# Substitutions in a minibinder against an ArsR family regulator

A single tryptophan, lying on a strand near a tyrosine and two arginines, marked the binding site on the target, an ArsR family transcriptional regulator from Actinomycetes. Its partner was a 74-residue minibinder. All structures, gains, losses and ties described here were computed rather than measured.

Target sequence: MDEVIHAPVRFSIVAALAGVDYADFATIRDAVEVTDSTLSKQASVLEKAGYVKVSKGYVGKRPRTWLSLTRDGRRAYASHLAALRAIAGG

Starting binder: LKIEAEKRKDEKGRPYILVTLRVDGFTGKIIIMEVAPGTFFLELVDNDLQAIGRNPEKALDLLVRIWLPKVAAQ

Here is the predicted structure of the unmutated complex.
Amino acid sequence: MDEVIHAPVRFSIVAALAGVDYADFATIRDAVEVTDSTLSKQASVLEKAGYVKVSKGYVGKRPRTWLSLTRDGRRAYASHLAALRAIAGG
Amino acid sequence: LKIEAEKRKDEKGRPYILVTLRVDGFTGKIIIMEVAPGTFFLELVDNDLQAIGRNPEKALDLLVRIWLPKVAAQ
Repeated sequence: MDEVIHAPVRFSIVAALAGVDYADFATIRDAVEVTDSTLSKQASVLEKAGYVKVSKGYVGKRPRTWLSLTRDGRRAYASHLAALRAIAGG
Repeated sequence: LKIEAEKRKDEKGRPYILVTLRVDGFTGKIIIMEVAPGTFFLELVDNDLQAIGRNPEKALDLLVRIWLPKVAAQ
């Protein structure tokens, strides 16, 4: 088990990002249903682990903070899912 | 929940898809635009939430799953 990804909030963040190339900070915050403060802290843990990249970018009229999974993050998520499916008898 | 999609063009003739979500009299709108070959931009319009990906169906699912609970809380 990857303990960084196994934590409930961090797992939710990674799962939401796995379906996209990028999502803005607010999109992930609302998908995971946490506060700005909580997402910032948990994304920092994932970034330090090398699983999430935090980017600043300009789309439309306002700068945004974007989140994405790194290559390592996508691999770690896929391995974690495979381990969970094996436990569930799949 | 009813989901309808229609092709539209913006003021400059650029094609996009308007996805309309309806439940119990509430309406949500998501736009989908191919911004590069095989790369799609999506926005949940009234909530100003955005996603970019090569699989617009997965990005759409993410935004719909955000929108539904917000309507239910009203």

The binder's fifth strand paired, through the backbones of Q50 and I52, with target D21, Y22 and D24, and both binder side chains rested on the tryptophan, W66. The binder's helix lay across target T27, D30 and A31. Each design was made from the baseline, the best binder up to that point, and compared with it. All substitutions were in the binder.

## I52->E

The I52->E variant was predicted to associate about as readily as the baseline, and was not kept. Glutamate preserved the strand pairing but gave up isoleucine's packing on target Y22 and W66. A new salt bridge from binder E43 to target R62 may have compensated.

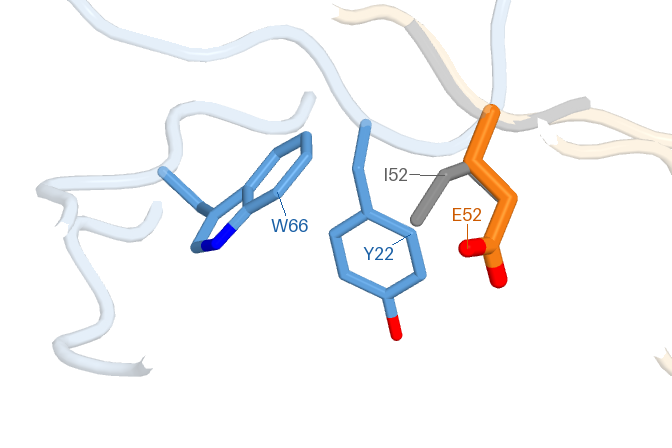
I52->E beside target Y22 and W66, with the old side chain gray, the new one orange and target residues blue. Only one of the repeated predictions is pictured each time, with dashes for its possible hydrogen bonds; some don't hold up in repeat predictions, and the text doesn't count them.

## L68->E/P69->Q

L68->E/P69->Q appeared to leave the modelled affinity higher. Helix position 68 had no steady target contact before or after. P69 had only grazed target E33, whereas glutamine packed against it and hydrogen-bonded to the backbone of target D30. Binder E43 also gained its bridge to target R62. Removing proline may have steadied the helix, but neither substitution was tested alone. Both entered the baseline.

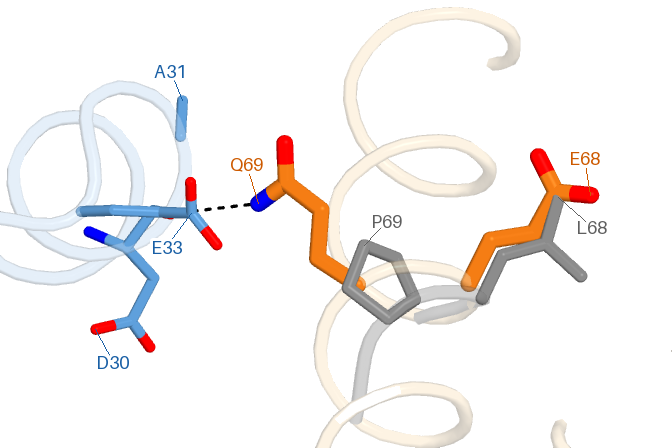
L68->E/P69->Q with target D30, A31 and E33.

## Q50->F

Q50->F brought a large loss in predicted affinity. The ring kept this strand position's backbone bonds and lay against target D24, R64 and W66, but could not supply glutamine's hydrogen bond to R64. Binder I52 also lost target W66, and binder R54 its salt bridge to target D21, suggesting that the ring fitted poorly among these neighbours.

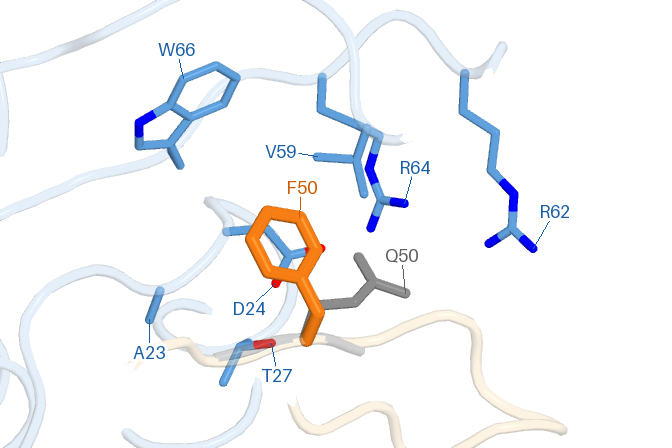
Q50->F among target D24, V59, R64 and W66.

## L63->A

With L63->A, computed binding dropped sharply. This helix leucine had only brushed target T27, yet the variant could not be placed confidently on the target. So slight a contact did not explain the loss; leucine may have supported the binder's own fold.

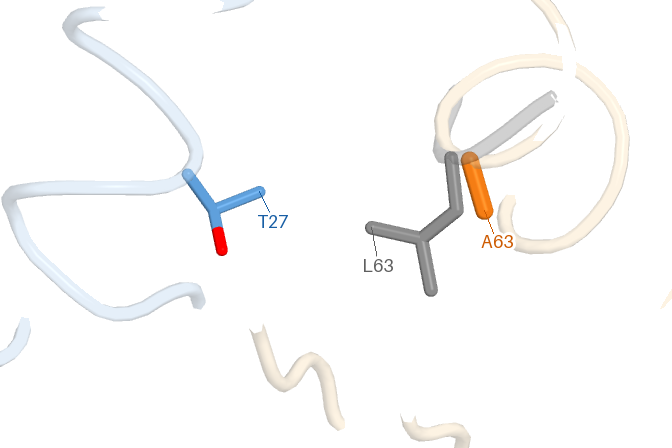
L63->A near target T27.

## F41->V/I52->K/K70->H

Against the baseline, F41->V/I52->K/K70->H lost on predicted affinity. Valine on the fourth strand no longer reached target V59, and lysine at 52 kept target Y22 but lost W66. On the helix, histidine replaced a salt bridge to target D30 with a hydrogen bond. Any of these could have contributed.

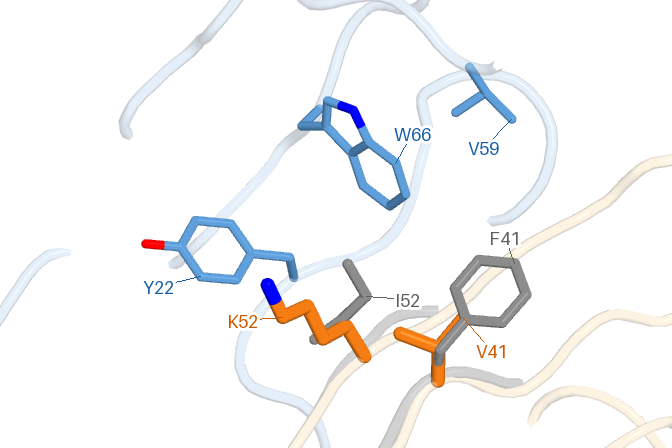
F41->V/I52->K with target Y22, V59 and W66.

## E43->W/D48->E/I52->V

The E43->W/D48->E/I52->V variant was expected to associate far less readily. Tryptophan removed the fourth strand's salt bridge to target R62. Glutamate at 48 bridged only target R62, where aspartate had also bridged R64, and the shorter valine lost target W66. Poorer charge pairing with the arginines plausibly accounted for part of the loss.

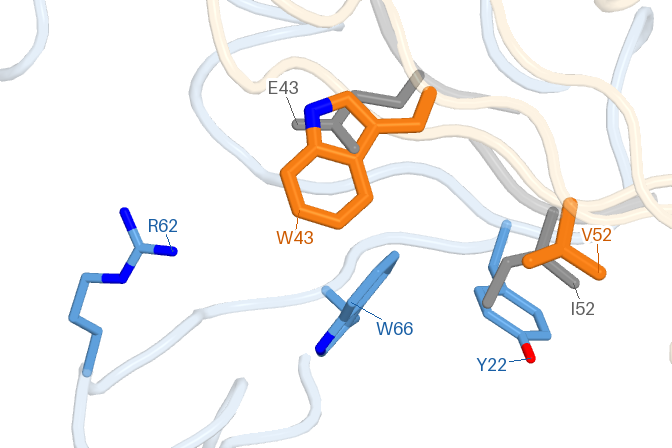
E43->W/I52->V with target Y22, R62 and W66.

## Q69->F

Q69->F seemed to leave the computed affinity lower. Phenylalanine still lay against target E33 but could not hydrogen-bond to the backbone of D30, which suggested that this helix position benefited from a polar donor.

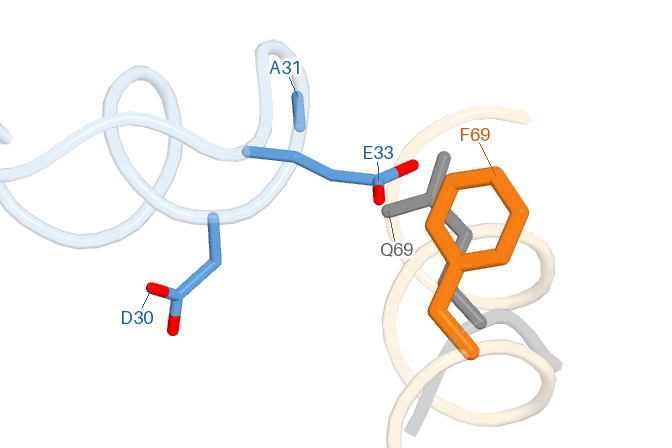
Q69->F beside target D30, A31 and E33.

## A51->F/R65->N

A51->F/R65->N produced a large loss in modelled affinity, and no reliable complex emerged. Strand residue A51 had lightly touched target V20, Y22 and A23, as helix residue R65 had target A16 and A31. The ring may have been too bulky, although its effect could not be separated from that of losing arginine.

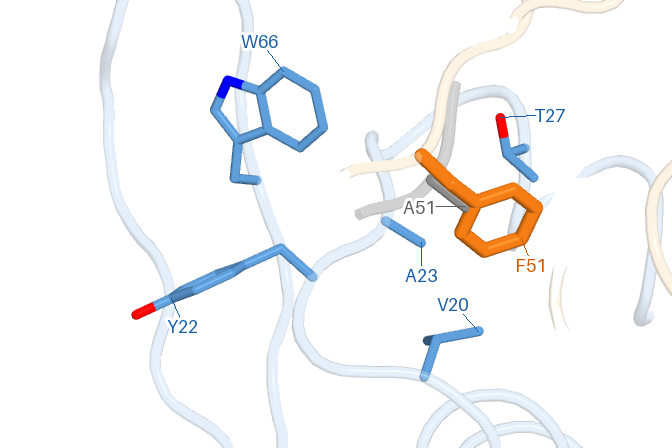
A51->F among target V20, Y22, A23 and T27.

## R54->H/A59->Y/I66->R

Given R54->H/A59->Y/I66->R, predicted binding fell steeply, and the binder's placement became uncertain. Loop residue R54 had formed a salt bridge with target D21. On the helix, A59 had skimmed target G19 and V20, and I66 had covered target T27, D30 and A31. A broken ion pair, crowding and a buried charge were all possible causes.

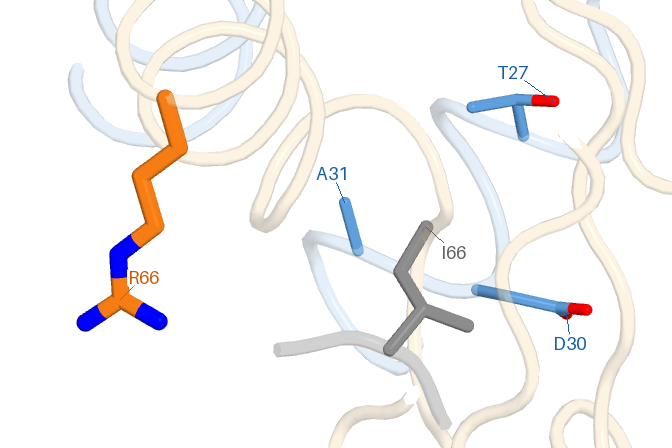
I66->R with target T27, D30 and A31, the variant laid onto the earlier design's pose.

## A51->M/I52->L/A59->I

The A51->M/I52->L/A59->I design lost heavily on expected affinity. It enlarged two alanines near target V20 and reshaped the side chain lying on target Y22 and W66. Without a dependable model of the complex, contacts could not identify the cause.

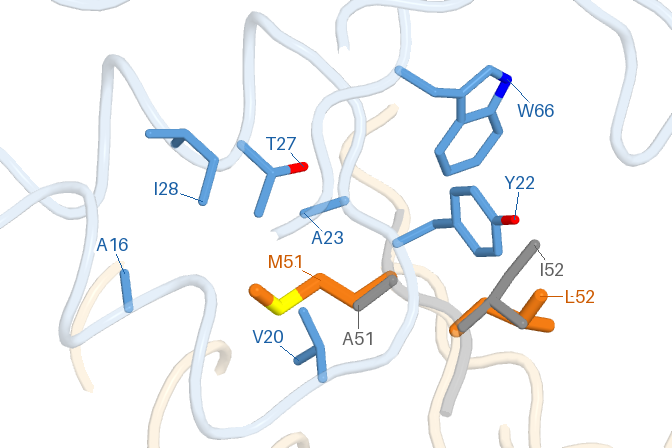
A51->M/I52->L with target V20, Y22, T27 and W66.

## G53->N/Q69->R

The G53->N/Q69->R variant was modelled as associating about as readily as the baseline, and was not kept. Asparagine on the fifth strand packed against target V20 and bonded to the backbones of G19 and D21. Arginine formed a salt bridge with target E33 and bonded to the backbone of A31 instead of D30. Binder E43 and K58 lost their target contacts, perhaps offsetting these additions.

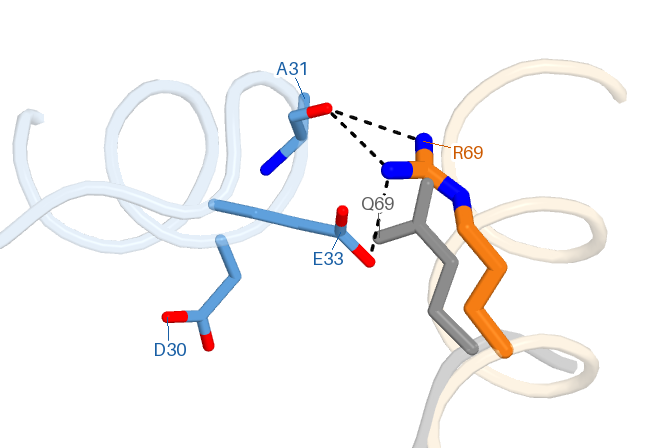
Q69->R beside target D30, A31 and E33.

## L49->Y/I52->H/K70->R

L49->Y/I52->H/K70->R appeared to leave predicted affinity much lower. On the strand, tyrosine kept leucine's packing on target A26, T27 and D30 and added a hydrogen bond to D30, while histidine retained isoleucine's partners. Arginine, however, lost lysine's salt bridge to target D30, and binder E43 lost its bridge to target R62. Those losses may have outweighed the new contacts.

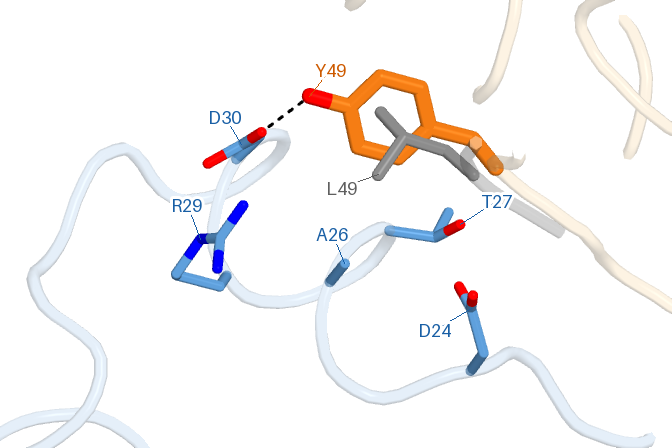
L49->Y with target A26, T27 and D30.

## A51->V/I52->A/Q69->R

A51->V/I52->A/Q69->R gave essentially no change in computed affinity, so the baseline stood. Valine settled against target V20 and T27, alanine at 52 surrendered the packing on target Y22 and W66, and arginine again paired with target E33. Gains and losses may have cancelled.

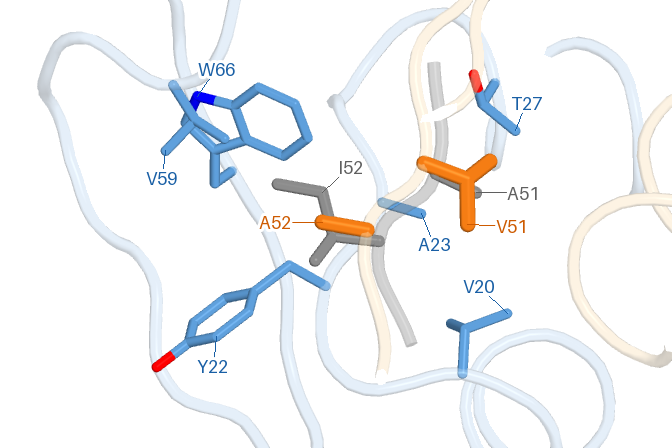
A51->V/I52->A with target V20, Y22, T27 and W66.

## A51->K

With A51->K, expected binding dropped greatly, and no trustworthy placement was found. Alanine had sat close to target V20, Y22 and A23, a largely nonpolar setting that probably could not accommodate a long, charged side chain.

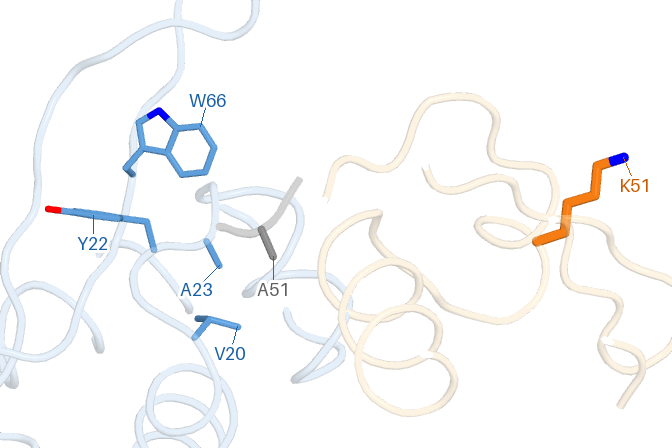
A51->K near target V20, Y22 and A23, the variant laid onto the earlier design's pose.

## A51->I

Against the baseline, A51->I won on predicted affinity and was carried forward. Where alanine had made only glancing contact, isoleucine packed against target V20 and T27. Its branched, nonpolar side chain suits a strand and probably filled spare room. Binder D48 and Q50 added contacts with target R64, although those with target V59 from Q50 and target R62 from E43 lapsed.

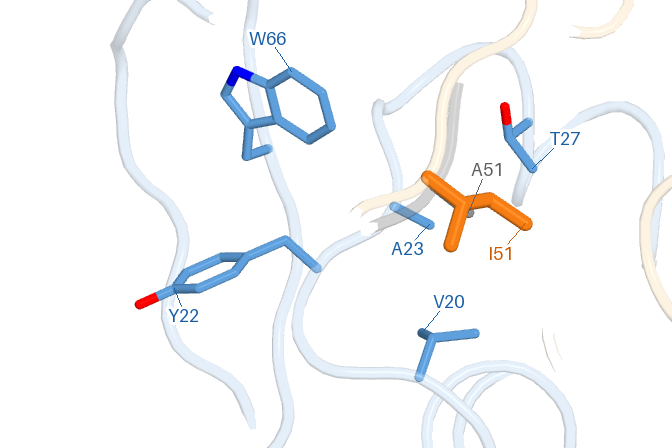
A51->I among target V20, Y22, A23 and T27.

## F41->L/Q50->F/G53->N

The F41->L/Q50->F/G53->N variant was predicted to associate more readily, and became the baseline. Leucine kept the contact with target V59, while F50 lay against target D24, V59, R62, R64 and W66. Asparagine engaged target V20 and the backbone of D21, and binder E43 regained its salt bridge. Q50->F alone had been strongly unfavorable; the smaller L41 or the inherited I51 may have helped seat the ring, or N53 may have offset its cost.

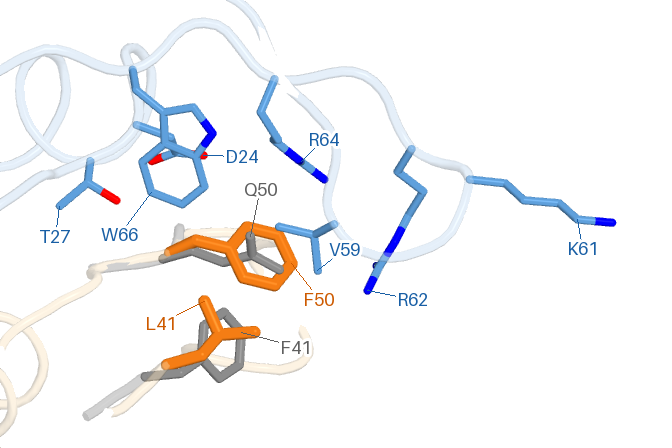
F41->L/Q50->F with target D24, V59, R62, R64 and W66.

## The binder and its interface

The best design combined F41->L/Q50->F/A51->I/G53->N/L68->E/P69->Q. It was predicted to bind far better than the starting binder, with a confidently modelled interface.

Final binder: LKIEAEKRKDEKGRPYILVTLRVDGFTGKIIIMEVAPGTFLLELVDNDLFIINRNPEKALDLLVRIWEQKVAAQ

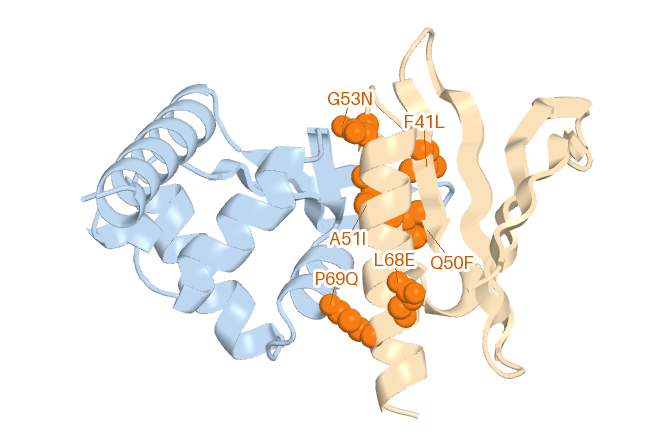
The final complex, with the target pale blue, the binder pale orange and side chains that differ from the start as orange spheres.

The predictions favored a binder strand paired with target D21, Y22 and D24 and carrying nonpolar side chains: L49 against the target helix, I51 against target V20 and T27, and I52 over target Y22 and W66, though glutamate was tolerated at 52. Phenylalanine at 50 was favored only in the company of L41, I51 and N53.

Around that strand, the favored binder matched charges, with E43 and D48 facing the target arginines, R54 facing target D21 and K70 facing target D30. Its helix supplied nonpolar packing at 66 and a hydrogen-bond donor at 69.

The predictions disfavored lysine at 51, phenylalanine at 69 and trimming L63 to alanine. Combinations that put phenylalanine or methionine at 51, enlarged A59 or removed several salt bridges also fared poorly, although the share of each substitution remained unresolved.